The binder covered a patch of strands, flanked by loops and short stretches of helix, on a cyclic nucleotide-binding domain-containing protein from an unclassified Bernardetia. All structures and outcomes here were computed, and none was measured.

Target sequence: MWNPFARKYSSQDKKLMDFLRKMLIFSCLTDEELMVFLPNLYLRNYSKDEIVFFRNDPSQALYMVKSGQIRLDLDVGERFEELGKVTKGEFFGENCLVQGTHRLYNAICCDAVTELYILPLANILEIFEEYPRIKSKIYEMMSQNQQEYIQNIFNAYRDSFGIFELSHSYFKGENKNNHIIE

Starting binder, a 71-residue minibinder: MIDLEKEVDKVFEGLDEEPDEVQRRSLLSQLDVYLISLSIEQLIARARRAGPEAQYYFEKVLKEKEEREER

Computed backbone of the complex, before any changes:
Amino acid sequence: MWNPFARKYSSQDKKLMDFLRKMLIFSCLTDEELMVFLPNLYLRNYSKDEIVFFRNDPSQALYMVKSGQIRLDLDVGERFEELGKVTKGEFFGENCLVQGTHRLYNAICCDAVTELYILPLANILEIFEEYPRIKSKIYEMMSQNQQEYIQNIFNAYRDSFGIFELSHSYFKGENKNNHIIE
Amino acid sequence: MIDLEKEVDKVFEGLDEEPDEVQRRSLLSQLDVYLISLSIEQLIARARRAGPEAQYYFEKVLKEKEEREER
């Protein structure tokens, strides 16, 4: 009999692994490495306008959208500015991977029902302790993810304010004597 | 490593300060994350020394974790 490797993965497990693999931070993990995360995923339902976290809360988990939408907001004075939305198959809250951080924005449910998978930071850190290769791969992908965010911010700023405004904001600290460059 | 017991204690200290409903929901969301991180043994031990109000949250997560292991 030729199949010395009994089927390891149920249909449900394969579906969850495929869901995770589409996300950049999990995209370079093998099937065996993804299986390590599956027992640590917890599904939670949220109603419209429920708060997942506020800006400045401790960063304690990674969240992945199974269904529905999350609105990311930033409080500007006494009003909120929408930064964007997170939809099915996307993730947010990954700043938890930098320990000791606090949430950078508010995360609020938009739809009547939003389903999130929660992956607690404590569980991630236990995985990283046991599997250093998983840790290395996740942080490499996190670096790429954050580079994409930075590029998107620069593109949006340039489109809104032009290159001269970006230069003023980006290099402001280089001119301590308030020298005017003409 | 995160000291989960200490983080749980911090959440209950925050709840004891009688936060408004919005802050209370945020604290309970944080609590859920910490409780699902605890082992069944840790949940049982912590629940035994919790007051009646807190026991509801521990028992809810404990039931969920036990059901997951039975599958």

The binder's helix 2 lay across the patch, with D32 paired to target R44, V33 on target Q60 and A61, and I36 on target Y42 and P120. From helix 4, E64, K65 and R68 converged on target Y42, while the binder's I2 and L4 rested near target A122. Each mutant was compared with the parent sequence, meaning the best design up to that point.

The R68E mutant was predicted to be a weaker binder than the parent sequence. The arginine had packed on target Y42 and hydrogen-bonded to the backbone of target P39 and L41, whereas glutamate only grazed Y42. Being shorter and unable to donate hydrogen bonds to backbone carbonyls, it was probably a poor stand-in.

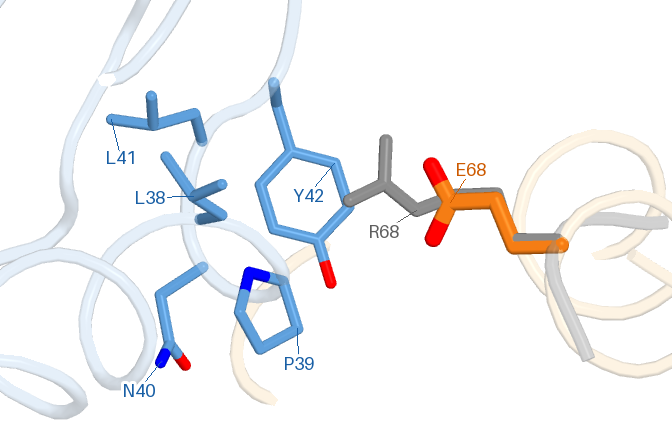
R68E beside target residues L38 to Y42, with the old side chain in gray, the new one in orange and the target's residues in blue. Here and below, any dashes link polar atoms that lie close in one sampled model; the text follows the consensus of the predictions, so the two can differ.

With D32E, the parent sequence was outperformed in the prediction, and the swap was carried forward. Both acids packed on target R44 and formed a salt bridge with it, so the kind of contact did not change. The extra methylene may have let the carboxylate meet the arginine more comfortably. Elsewhere, the binder's Q30 picked up packing on target P58.

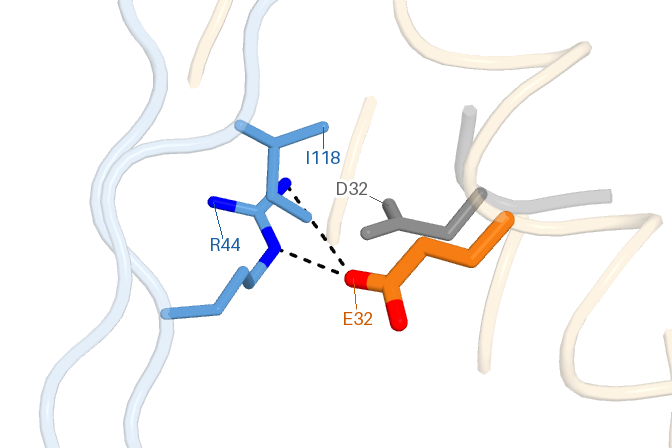
D32E with target R44 and I118.

Next came Q30M/R68E, which diminished predicted binding. Binder Q30 had packed on target P58 and Q60, with a backbone hydrogen bond to the latter, while methionine lay on target D57 instead. E68 again lost the arginine's hydrogen bonds, and binder K65 lost its bond to target Y42. Since R68E had already hurt on its own, the methionine's share was unclear.

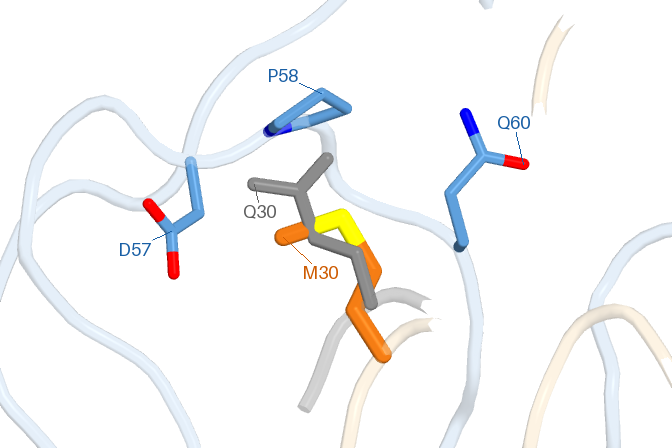
Q30M with target D57, P58 and Q60.

The L4M/E32D mutant was also modelled as a weaker binder. The pose shifted: residue 4 moved from target A122 to Q60, and binder I2 left target L121 and A122 for P58. Aspartate kept the salt bridge to target R44, but the earlier comparison had favored glutamate, so either swap could have contributed.

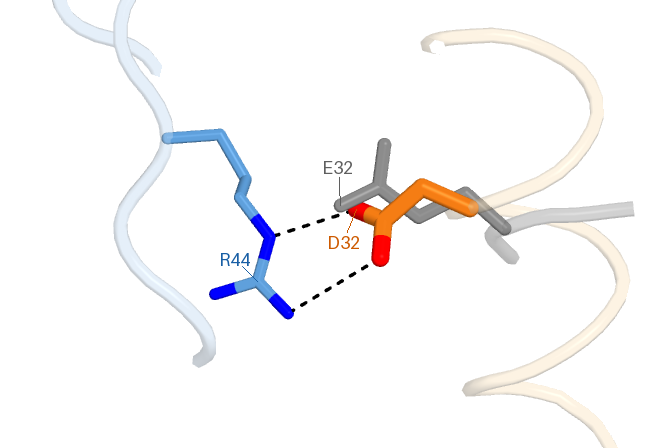
E32D with target R44.

With K60R, the parent sequence was about matched in predicted binding and stayed in place. The binder's lysine, in helix 4, had packed against target R44 despite their like charges. Arginine gave up that packing and kept a positive charge nearby, so any repulsion presumably remained.

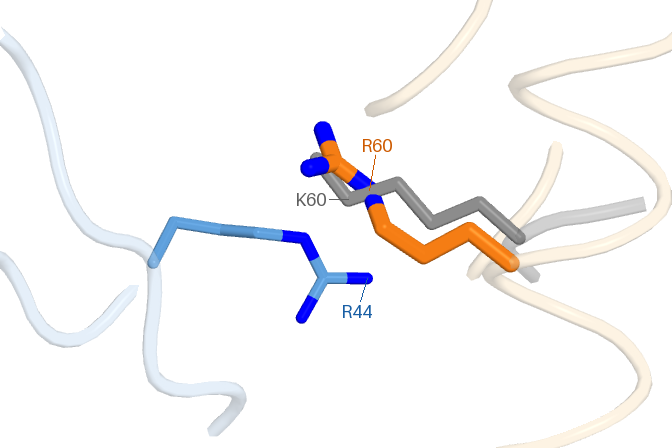
K60R with target R44.

For E32Q/K65F, computed binding fell sharply. Neither new side chain held a steady contact, which removed E32's salt bridge to target R44 and K65's hydrogen bond to target Y42. Binder E64 also stopped packing on Y42. Glutamine lacks the charge and phenylalanine the donor group for those interactions, though the two effects could not be separated.

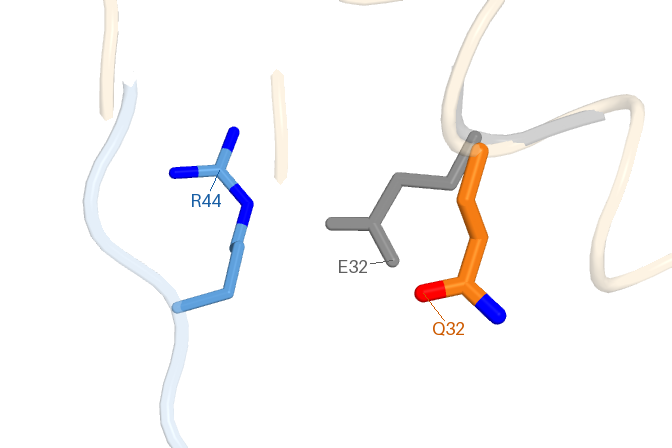
E32Q with target R44.

The L4I mutant was expected to bind more weakly than the parent sequence. Leucine in helix 1 had packed on target A122, but isoleucine found no stable partner, and binder I2 lost A122 as well. The two side chains are equally large and similarly hydrophobic, so branching closer to the backbone was the likely problem.

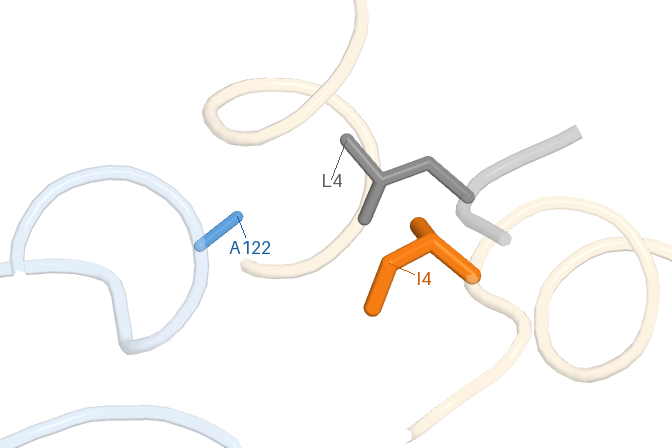
L4I with target A122.

Against V33Y, the parent sequence was by far the better predicted binder. Valine had packed on target Q60. Tyrosine kept that contact, added target A61 and hydrogen-bonded to the backbone of target P58. However, binder Q30 stopped packing on Q60, K65 lost its bond to target Y42, and M1 left target L125. The ring may have been too bulky for the rest of the binder to seat properly.

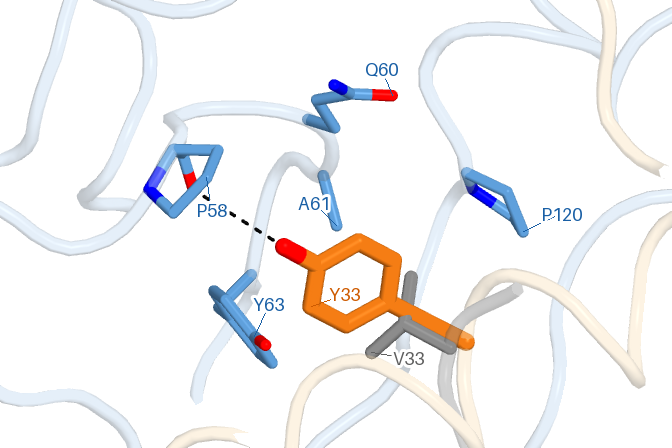
V33Y with target P58, Q60, A61, Y63 and P120.

The pair I36A/R68N greatly diminished modelled binding. Alanine only brushed target Y42 and P120, where isoleucine had packed. Asparagine kept a hydrogen bond to the backbone of target P39 but lost L41 and Y42. Both swaps took material away from the same target tyrosine, which plausibly explained the large drop, and new contacts from binder E32 to that ring did not make up for it.

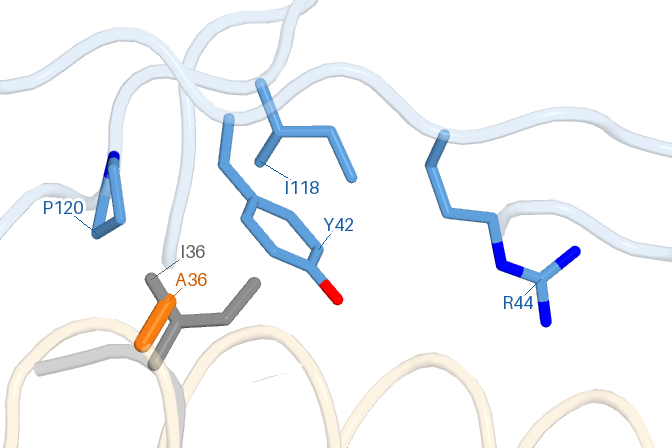
I36A with target Y42, R44, I118 and P120.

The G14A/I36M mutant was predicted to be a stronger binder and became the parent sequence. Methionine kept isoleucine's packing on target Y42 and P120, extended it to target R44 and I118, and gained a backbone hydrogen bond to Y42. The gain came despite lost contacts with target V52, D57 and P58. Residue 14 had no steady target contact in either form, though alanine may have stabilized helix 1. The long, flexible methionine offered the more visible explanation, but neither swap was tested alone.

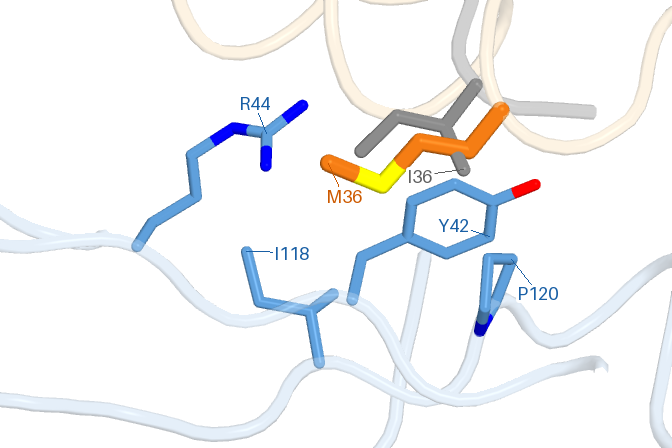
I36M with target Y42, R44, I118 and P120.

With S37D/K65H, the parent sequence remained the better binder in the model. Serine had hydrogen-bonded to target N123. Aspartate instead bonded to target Q60 and the backbone of L121 and A122, while histidine preserved lysine's bond to target Y42. The pose shifted, and binder I2 left target L121, A122 and L125. The new polar contacts seemed to come at the expense of that hydrophobic packing.

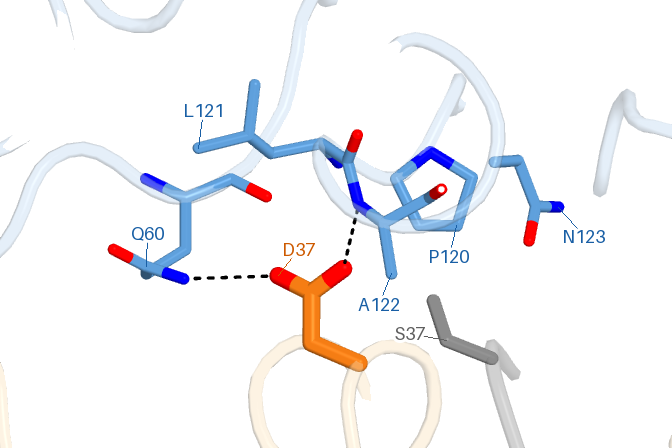
S37D with target Q60 and P120 to N123.

Predicted binding was essentially unaffected by R25I/L38M, which was not kept. Binder R25 had paired with target E50 in the starting design, but in this parent neither position held a steady contact, and neither gained one. Binder L4 slipped off target A122 while S26 gained a hydrogen bond to target D57, with no clear net effect.

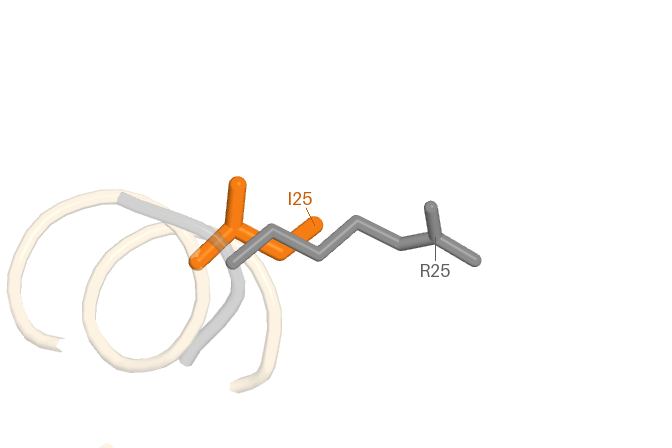
R25I, with no target residue close enough to be drawn.

The S37R/R68L mutant was computed to be a far weaker binder. It could not be placed on the target with confidence, so its contacts could not be read. Arginine may have crowded the spot where serine met target N123, and leucine could not supply R68's hydrogen bonds to the target backbone.

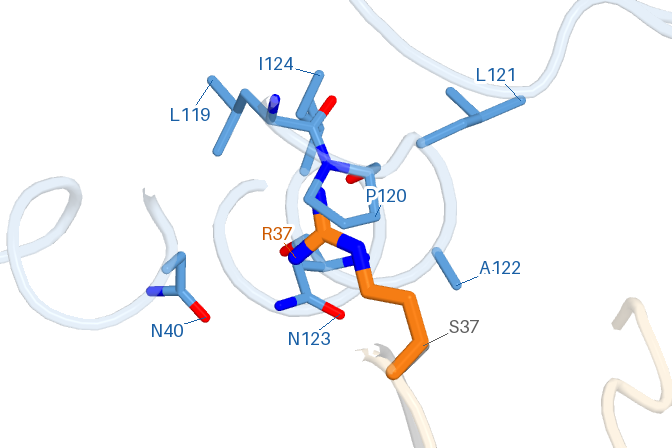
S37R laid onto the earlier design's pose, with target N40 and L119 to I124.

With F12L/Q30R, the parent sequence was roughly matched in the prediction and was retained. Residue 12 made no steady target contact before or after. At position 30, arginine traded glutamine's packing and backbone hydrogen bond with target Q60 for packing on target P58, suggesting some tolerance along this loop.

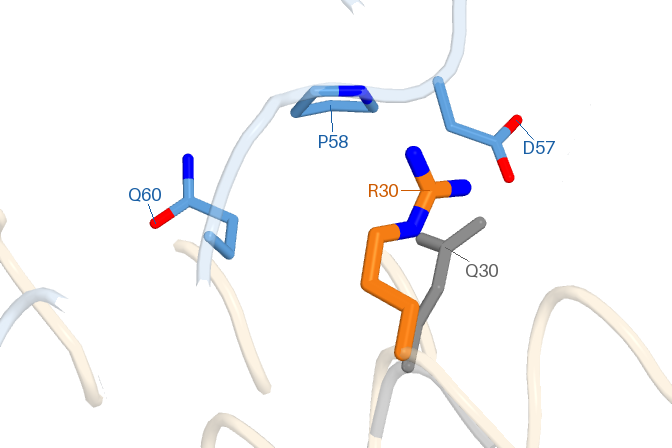
Q30R with target D57, P58 and Q60.

E59R left expected binding about the same and was not adopted. This helix 4 position had no lasting contact with the target as either residue, which probably explained why even a charge reversal mattered so little.

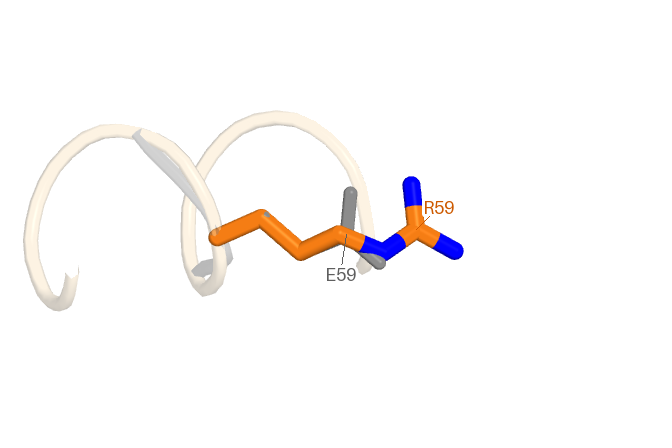
E59R, with no target residue close enough to be drawn.

The best design overall was G14A/D32E/I36M, with a confidently modelled interface and better predicted binding than the start.

Its sequence: MIDLEKEVDKVFEALDEEPDEVQRRSLLSQLEVYLMSLSIEQLIARARRAGPEAQYYFEKVLKEKEEREER

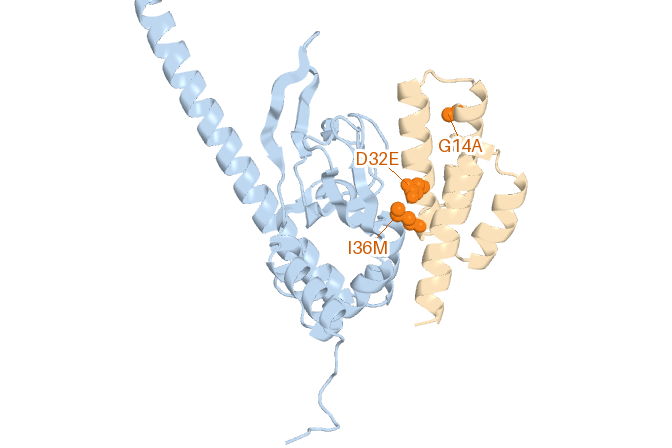
The whole final complex, with the target in pale blue, the binder in pale orange and the side chains that differ from the start as orange spheres.

The predictions favored a binder built around target Y42 and R44. That meant an acid at binder position 32, preferably glutamate, joining E64 in pairing with R44, and a long hydrophobic side chain at 36 spanning target Y42, I118 and P120, with methionine present in the best design. They also favored arginine at 68 to reach the backbone of target P39 and L41, and a hydrogen-bonding residue such as lysine at 65. Nearby, the preferred side chains were compact: valine at 33 against target Q60 and serine at 37 toward target N123, with binder I2 and L4 kept on the target helix around A122.

The clearest swaps to avoid were tyrosine at 33, glutamate at 68 and isoleucine at 4, each unfavorable alone. Neutralizing 32, shrinking 36 and putting a charge at 37 were disfavored too, though only tested alongside other swaps. Extra contacts did not improve predicted binding when they came with a shifted pose or lost packing around target L121 to L125.